# Editing a minibinder against phosphoribosyl-dephospho-CoA transferase

The target was phosphoribosyl-dephospho-CoA transferase.

Target sequence: MIDSAFVVLPHDLLWGMPLSALPDDAPQWAVDTLLAGQPVVVRRQAMPAGQVAVGLRGRGREQRYAASMWLTNVYRRVTPEQLIDCPSEHIQDWPALRALRQVRPVMDALERVWGVGGSAGFELASGIAALNQDSDLDLILRTPAPFSRRCAAELVEALAASVCRVDVQLQLDQGAVALREWARPAGRVLLKTASGARLVSDPWHLAEVCA

Starting binder sequence: GFEPTPRQRRLIAFVRRHFRNRKAELAEALAASDDPERMRRKVERQLARDARREKANIKRIREVAD

Modelled complex:
Amino acid sequence: MIDSAFVVLPHDLLWGMPLSALPDDAPQWAVDTLLAGQPVVVRRQAMPAGQVAVGLRGRGREQRYAASMWLTNVYRRVTPEQLIDCPSEHIQDWPALRALRQVRPVMDALERVWGVGGSAGFELASGIAALNQDSDLDLILRTPAPFSRRCAAELVEALAASVCRVDVQLQLDQGAVALREWARPAGRVLLKTASGARLVSDPWHLAEVCA
Amino acid sequence: GFEPTPRQRRLIAFVRRHFRNRKAELAEALAASDDPERMRRKVERQLARDARREKANIKRIREVAD
Repeated sequence: MIDSAFVVLPHDLLWGMPLSALPDDAPQWAVDTLLAGQPVVVRRQAMPAGQVAVGLRGRGREQRYAASMWLTNVYRRVTPEQLIDCPSEHIQDWPALRALRQVRPVMDALERVWGVGGSAGFELASGIAALNQDSDLDLILRTPAPFSRRCAAELVEALAASVCRVDVQLQLDQGAVALREWARPAGRVLLKTASGARLVSDPWHLAEVCA
Repeated sequence: GFEPTPRQRRLIAFVRRHFRNRKAELAEALAASDDPERMRRKVERQLARDARREKANIKRIREVAD
């Protein structure tokens, strides 16, 4: 696929990674996830044209494996935005899923594109168990236009009453910033880019590097 | 029920503040417009839409259990 409309973003879930994309020394649990038909998660890392950085996740917290795959092998893609509807008949009503239903009207009020990532997104998209009683709810908020520190602080305060910890990443063209960091009244924040992390004063208006 | 829970109250407060801020932004845009008749109609439509959205979101917040 060479169409510019086929753009994958960090936190997208992709199916189609072949076993041959794993190196010979990949751990057996990673091989097993692909054999089981599990999706991989797009990572924020620069890759040569036609490739995408991905992560495989196993059952344990420590079971994370960084890899890459060819975009031409992708046969199914699910985005965080597609996962905001939590079915009422989900077998386990984990705190993260209750929180998702509770915060949805607030997130919708922002009139910005948002979605569900992390363990909640993985389980909702794949049906594969990834949540437990202690799981956080990880949300993605698309912010190509500036999002004020004041609004960020107000949103953090609103979400603090949730039944579980709710983590929001502000996603913009240059990278991602944690909502909680941006909610601080002043100071630099960590901007996670495809080429590394940098401290910036304003993620939407980066300072000139030559000065 | 009649009284919102503390969680619902925090979410409702956020929604009300958000739409109050939007109203202020629309008023500022109208004041700055080069074509105030056209901008006034746009602002009126957006305010009506926002009022419906605010009410709907607050209702949804009240309907979701703790």

All structures and binding outcomes here were predicted by computation, and none has been measured.

## The two binder helices

The first mutant was V15M/R53P/D66N. In the binder's first helix, Val15 grazed target Val106 and Ala109. In its second, Arg53 formed a salt bridge with target Glu111 and hydrogen-bonded to the backbone of Asp108 and Ala109. Asp66, at its tail, brushed target Gln102. After these edits, the binder was predicted to bind far more loosely. No reliable complex emerged, and the starting design was kept. Proline lacks the backbone NH that a helix relies on, so R53P was a plausible cause, though it was not tested alone.

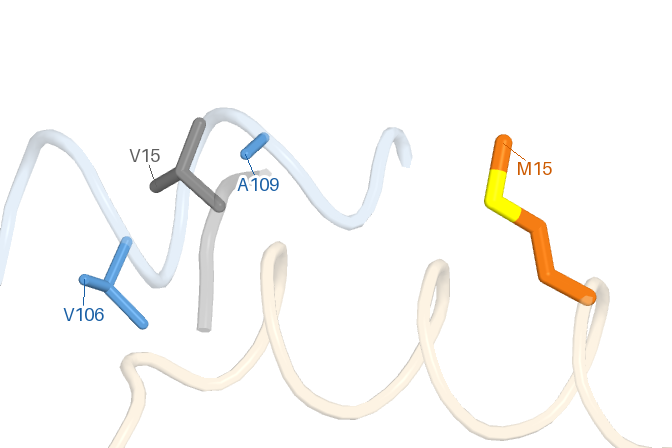
V15M near target Val106 and Ala109, with the mutant laid onto the earlier pose, the old side chain in gray, the new one in orange and target residues in blue. Only one of the repeated predictions is pictured each time, with dashes for its possible hydrogen bonds; some don't hold up in repeat predictions, and the text doesn't count them.

F14Y/R22M altered the first helix, where Phe14 nestled among target Val106, Leu110, Glu154, Leu155 and Ala158, and Arg22 paired with target Glu111. In the prediction, these edits appeared to compromise binding severely. The mutant could not be placed with confidence and was dropped. Tyrosine's hydroxyl may have been costly to bury in a mostly nonpolar pocket, but the missing salt bridge could also have mattered.

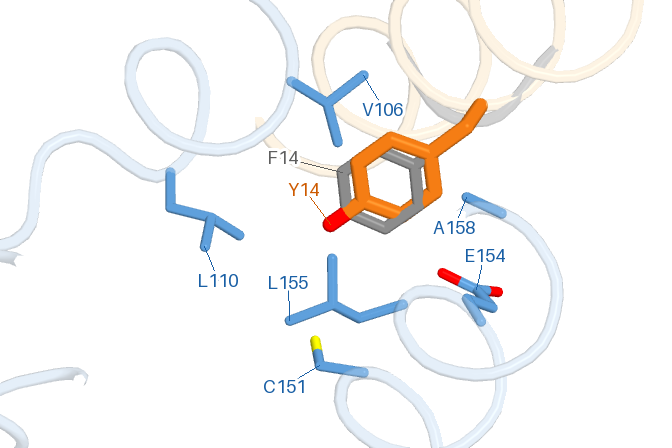
F14Y among target Val106, Leu110, Cys151, Glu154, Leu155 and Ala158.

N57H replaced an asparagine in the second helix that rested against target Pro105. Judged against the starting design, this mutant's predicted hold was firmer. His57 lay against target Asp108 and Ala109, and its flat ring probably covered that part of the target helix better than the smaller amide could. The gain came even though binder His18 stopped packing against target Ala109 and binder Arg53 lost its hydrogen bond to the backbone of target Asp108. N57H was carried forward.

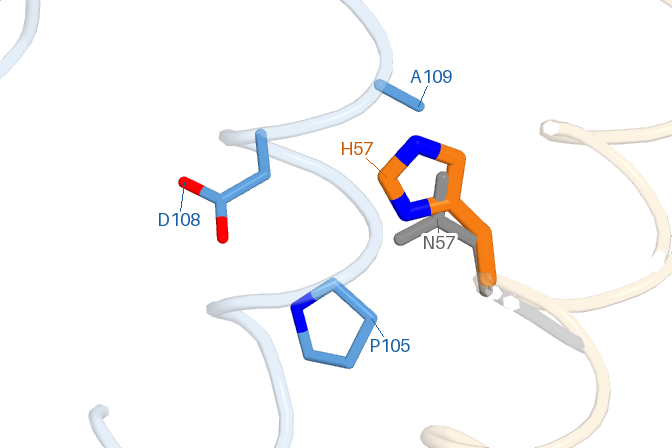
N57H beside target Pro105, Asp108 and Ala109.

## The nonpolar face and its surroundings

In L11P/R17L/R22V, every edit fell in the first helix. Leu11 had touched target Val106 and Ala158, while Arg17 and Arg22 had formed salt bridges with target Glu154 and Glu111, respectively. The computed effect on binding was strongly detrimental. No dependable binding arrangement was found. A proline within the helix and the removal of charge pairs could each have contributed, and this mutant could not separate them.

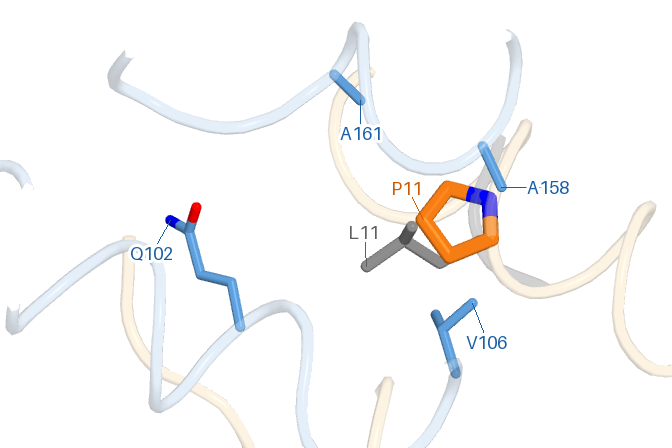
L11P near target Gln102, Val106, Ala158 and Ala161.

F14M/K42E/R49E exchanged the binder's pocket-filling Phe14 for methionine and reversed the charges of Lys42 and Arg49, second-helix residues that made no lasting target contact in the best design so far. After these edits, the binder was expected to bind about as before. However, it was modelled in a different pose, with Met14 against target Pro27, Gln28 and Val31 and a backbone hydrogen bond to Gln28. The tie therefore said little about whether methionine suited the original pocket. The edits were not kept.

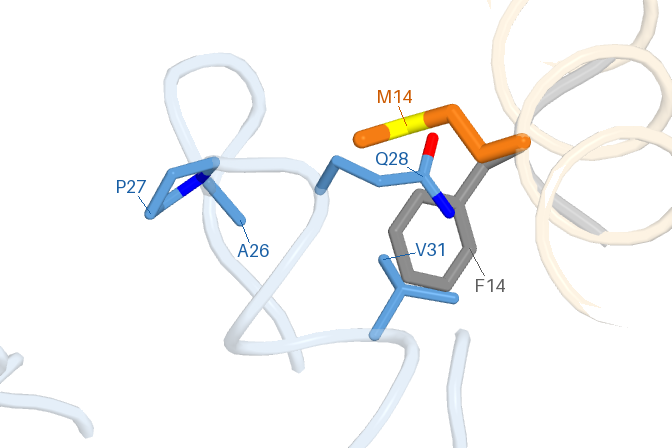
F14M near target Ala26, Pro27, Gln28 and Val31, with the old binder laid onto the new pose.

R49F put an aromatic ring in place of that same unengaged binder arginine. According to the calculation, it appeared to compromise binding. Phe49 found no steady partner either, while binder His57 gained a hydrogen bond to the backbone of target Pro105. These contacts did not explain the decline. Arg49 stayed.

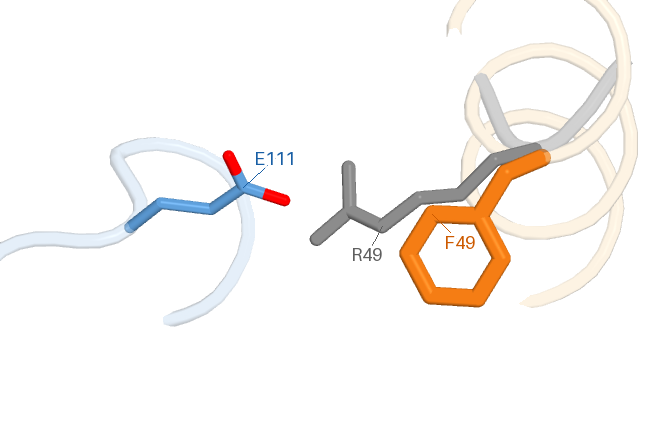
R49F shown with target Glu111.

F14K placed a charged lysine where the binder's ring had sat among target Val106, Leu110, Leu155 and their neighbors. Relative to the best design so far, the modelled hold was about equally firm. Again the pose changed: Lys14 touched target Gln28 and Val31 and made a backbone hydrogen bond to Gln28. Since both methionine and lysine had accompanied a move, Phe14 probably helped decide where the binder sat. It was retained.

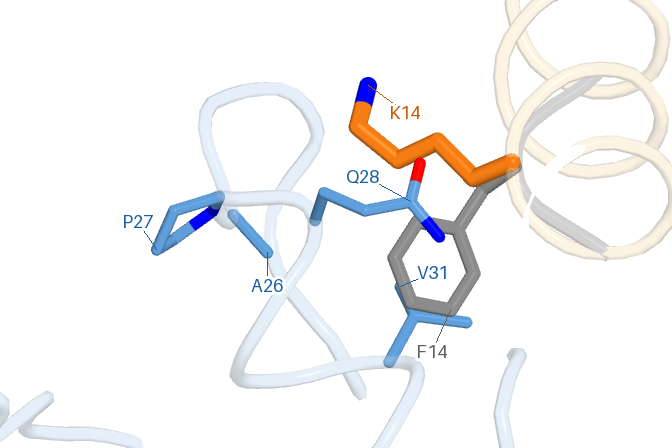
F14K near target Ala26, Pro27, Gln28 and Val31, with the old binder superimposed on the new pose.

L11P then came alone, removing the leucine that lay against target Val106 and Ala158. Its predicted effect was highly unfavorable. Pro11 still reached target Val106 but touched Ala161 in place of Ala158. Binder Arg7 gave up packing against target Gln102 and Ala161, instead hydrogen-bonding to the backbone of Ala161 and Ser162 and touching Val163. Binder Ala65 lost its backbone hydrogen bond to target Gln102. Proline likely strained the helix while offering less nonpolar surface, a cost the new hydrogen bonds did not repay.

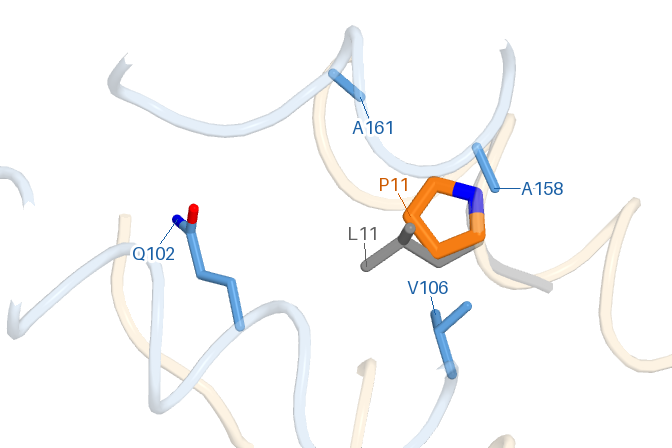
L11P shown with target Gln102, Val106, Ala158 and Ala161.

L11F/H18Y enlarged two first-helix residues. Leu11 had contacted target Val106 and Ala158, and His18 had touched target Leu110 and hydrogen-bonded to the backbone of Ala109. After these edits, the binder was predicted to bind more tightly. Phe11 kept the leucine's partners and added target Gln102 and Val103. Tyr18 lay against target Leu110 and Cys151, with its hydrogen bond now going to the backbone of Leu110. Binder Val15 and Ile61 also settled against target Ala109 and Val106, respectively. The larger rings probably filled the space between the target's helices more completely, although neither could be credited alone. Both edits joined N57H.

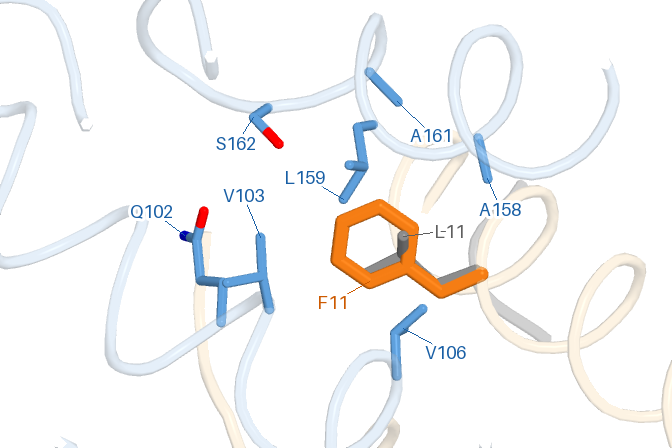
L11F among target residues including Gln102, Val103, Val106 and Ala158.

## The second helix and the tail

R53K/A56Y/A65P changed binder Arg53, which was paired with target Glu111; Ala56, which had no regular partner; and Ala65 in the tail, which made a backbone hydrogen bond to target Gln102. In the prediction, the combination appeared to boost binding. Lys53 preserved the salt bridge, Pro65 preserved the hydrogen bond, and Tyr56 made no lasting contact, so the contacts offered no explanation. Proline might have stiffened the tail, where there was no helix to break, but no edit was isolated. All three entered the best design so far.

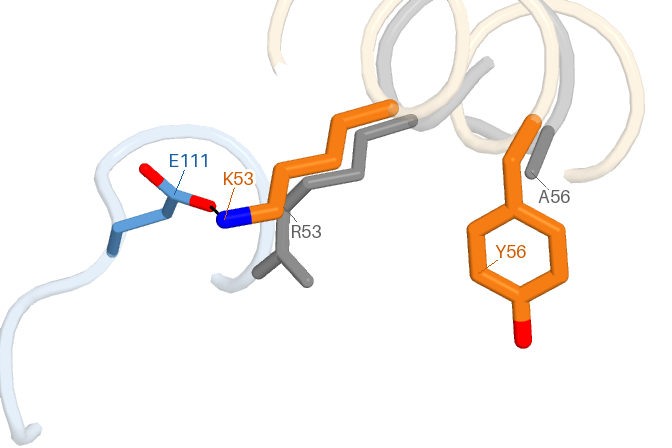
R53K and A56Y shown with target Glu111.

F14Y/D66V added a hydroxyl to binder Phe14, whose pocket now included target Cys151, and replaced the terminal Asp66, which only skimmed target Arg98 and Gln102. Compared with the best design so far, the computed hold was much looser. No convincing complex formed in the model. Both mutants containing Tyr14 had now fared badly, strengthening the suspicion that the pocket disfavored a hydroxyl, though each carried another edit.

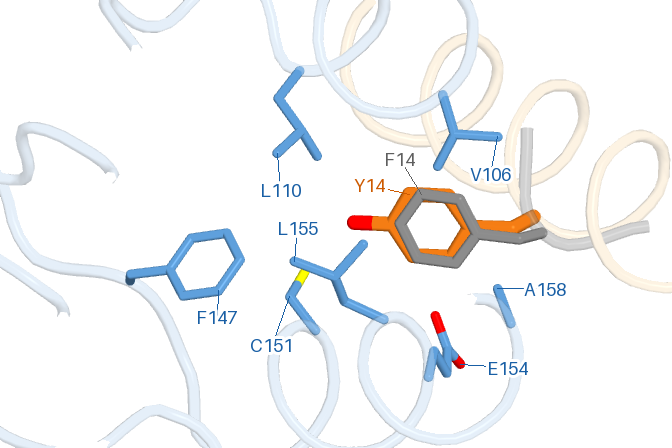
F14Y surrounded by target Val106, Leu110, Phe147, Cys151, Glu154, Leu155 and Ala158.

R60E reversed a charge in the second helix. Arg60 had leaned on target Pro105 and formed a salt bridge with Asp108, while sitting close to the target's similarly charged Arg104. The predicted effect on binding was severely detrimental, and the binder's placement became uncertain. A glutamate might have been expected to suit target Arg104, but repulsion from Asp108 probably outweighed any such attraction. The edit was discarded.

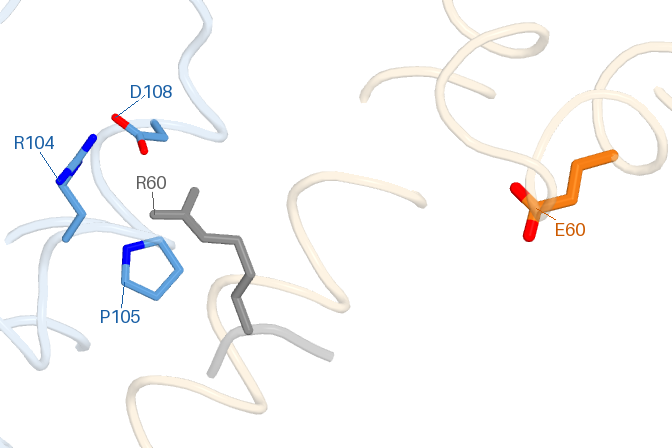
R60E beside target Arg104, Pro105 and Asp108, with the mutant laid onto the earlier pose.

## The charged rim and the central pocket

R7E/F14P/R22K spanned the first helix. Arg7 had rested against target Gln102 and Ala161, Phe14 had occupied the central pocket, and Arg22 had paired with target Glu111. After these edits, the binder was expected to bind far more weakly. The model gave no trustworthy pose. F14P was the likeliest cause, since it both removed the ring and put proline in a helix, but the other edits could not be cleared.

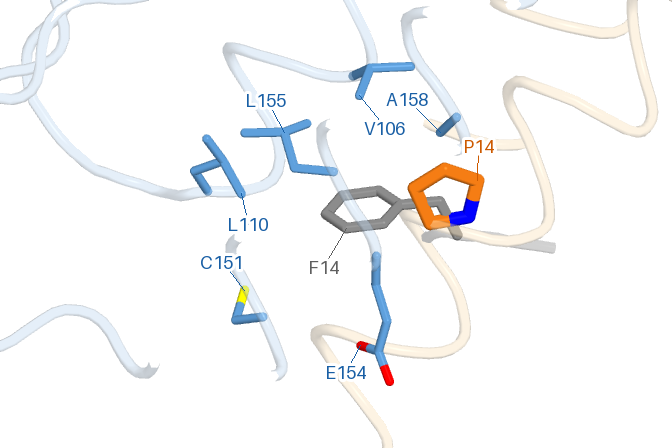
F14P among target Val106, Leu110, Cys151, Glu154, Leu155 and Ala158, with the mutant overlaid on the earlier pose.

R7N/R17K/R22P again replaced binder Arg7 and Arg22, together with Arg17, which formed a salt bridge with target Glu154 near the target's Arg150. By the calculation, these edits appeared to weaken binding greatly, and the complex was left poorly defined. Lysine could in principle have maintained the salt bridge, so the shorter reach of Asn7 and the helical proline at binder position 22 seemed the more plausible causes.

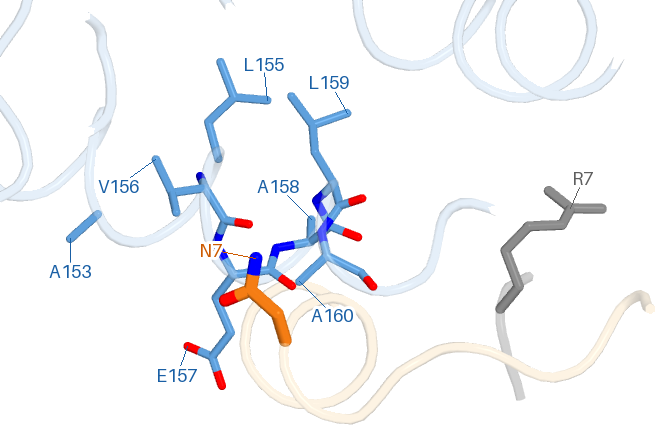
R7N near target Ala153 and Leu155 through Ala160, with the mutant laid onto the earlier pose.

R22G/I61L removed the arginine paired with target Glu111 and reshaped a second-helix side chain that touched target Pro105 and Val106. Against the best design so far, the predicted hold was far looser. No clear binding mode remained. Glycine forfeits the charge and tends to destabilize helices, while leucine branches differently from isoleucine and might have fitted less closely. Either or both could have been responsible.

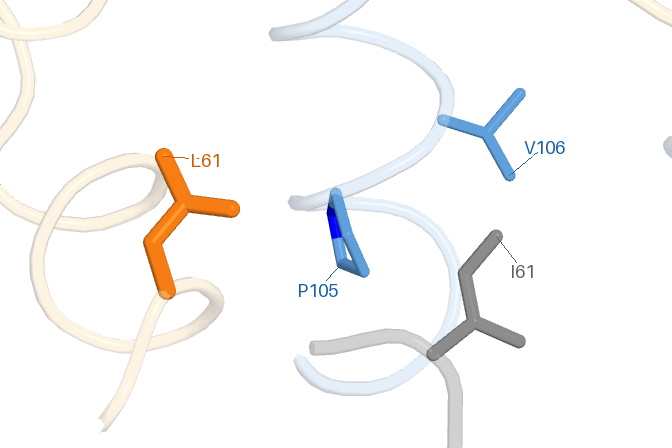
I61L beside target Pro105 and Val106, with the mutant superimposed on the earlier pose.

F14M, this time alone, replaced the ring that contacted target Val106, Leu110, Cys151, Glu154, Leu155 and Ala158. Its modelled effect was strongly detrimental. The binder stayed at the same site, where Met14 reached only target Glu154, Leu155 and Ala158, and a new contact between binder Val15 and target Val106 did not compensate. The ring apparently bridged the two target helices in a way the slender methionine could not. This fitted the earlier ties involving Met14 and Lys14, both of which arose on a different target surface.

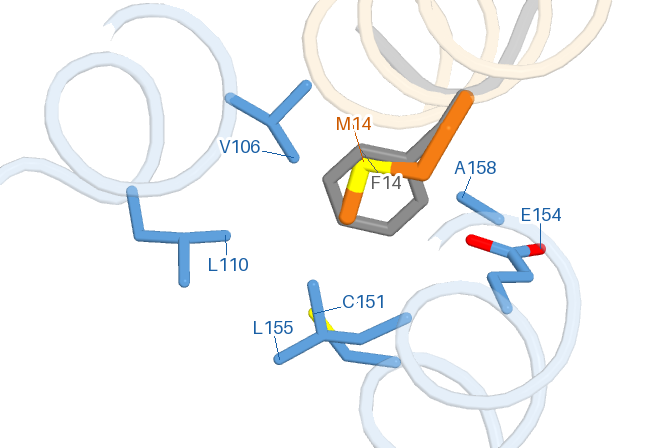
F14M among target Val106, Leu110, Cys151, Glu154, Leu155 and Ala158.

R7L/R22T put uncharged residues at both ends of the first helix's binding face, where Arg7 had met target Gln102 and Ala161 and Arg22 had met target Glu111. After these edits, the binder was predicted to bind much more loosely, and it could not be positioned reliably. Every mutant that altered Arg22 had fared very poorly, suggesting that this arginine mattered, but it had never been changed alone.

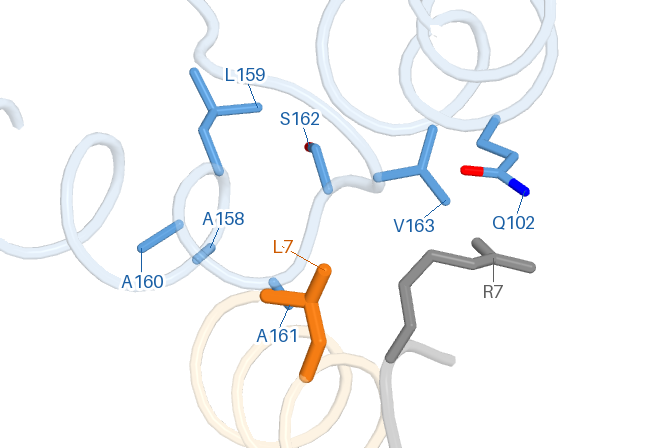
R7L near target Gln102 and Ala158 through Val163, with the mutant overlaid on the earlier pose.

## The patch around target Asp108

H57M/R60W changed neighbors on the second helix. His57 had covered target Asp108 and Ala109, and Arg60 had touched target Pro105 and paired with Asp108. In the prediction, the edits appeared to be roughly neutral. Met57 lay against target Pro105 and Asp108, and Trp60 against target Arg104 and Pro105. Binder Phe19 and Lys53 gained contact with target Ala109, and Lys53 hydrogen-bonded to the backbone of target Asp108. Meanwhile, binder Phe14, Val15 and Ile61 lost contact with target Cys151, Ala109 and Val106, respectively. New packing and relief from repulsion by target Arg104 may have offset the lost salt bridge, which suggested that R60E had suffered from more than the absence of arginine. These edits were not adopted.

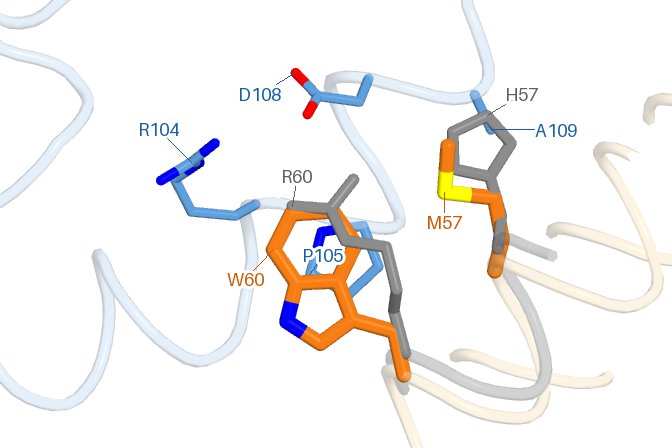
R60W and H57M beside target Arg104, Pro105, Asp108 and Ala109.

## The whole interface

The best design overall carried L11F/H18Y/R53K/A56Y/N57H/A65P. It was predicted to bind far better than the starting design, and its interface was modelled with confidence.

Final binder sequence: GFEPTPRQRRFIAFVRRYFRNRKAELAEALAASDDPERMRRKVERQLARDARKEKYHIKRIREVPD

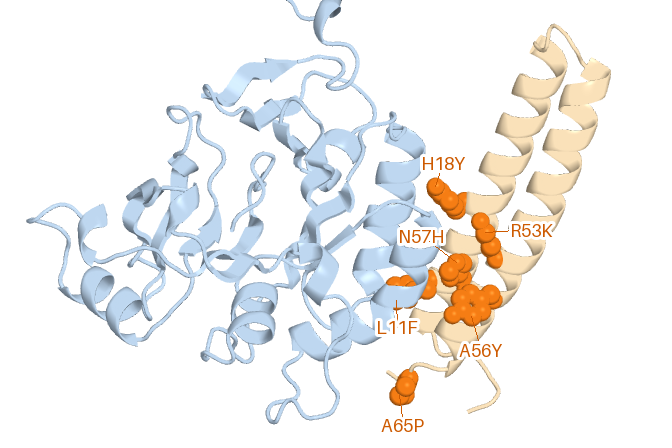
The final complex, with the target in pale blue, the binder in pale orange and the side chains that differ from the start as orange spheres.

The predictions favored a row of aromatic side chains on the binder's first helix, laid between the target helices bearing Val106 and Ala158. Phenylalanine suited binder position 14 best, flanked by Phe11 and Tyr18, which were favored as a pair. Binder Val15 and Ile61 extended this nonpolar face, and histidine was preferred to asparagine at position 57, against target Asp108 and Ala109.

Around that core, the favored design set positive side chains against the target's acids: binder Arg17 with target Glu154, Arg22 and Lys53 with target Glu111, and Arg60 with target Asp108. Tryptophan was tolerated at binder position 60 alongside Met57. The case for keeping binder Arg7, Arg17, Arg22 and Ile61 rested only on combined edits.

The predictions argued against proline within the binder's helices, although the tail accepted it, and against a negative charge at binder position 60. They also discouraged replacing Phe14, since every mutant that did so either lost much of its predicted binding or moved to another part of the target.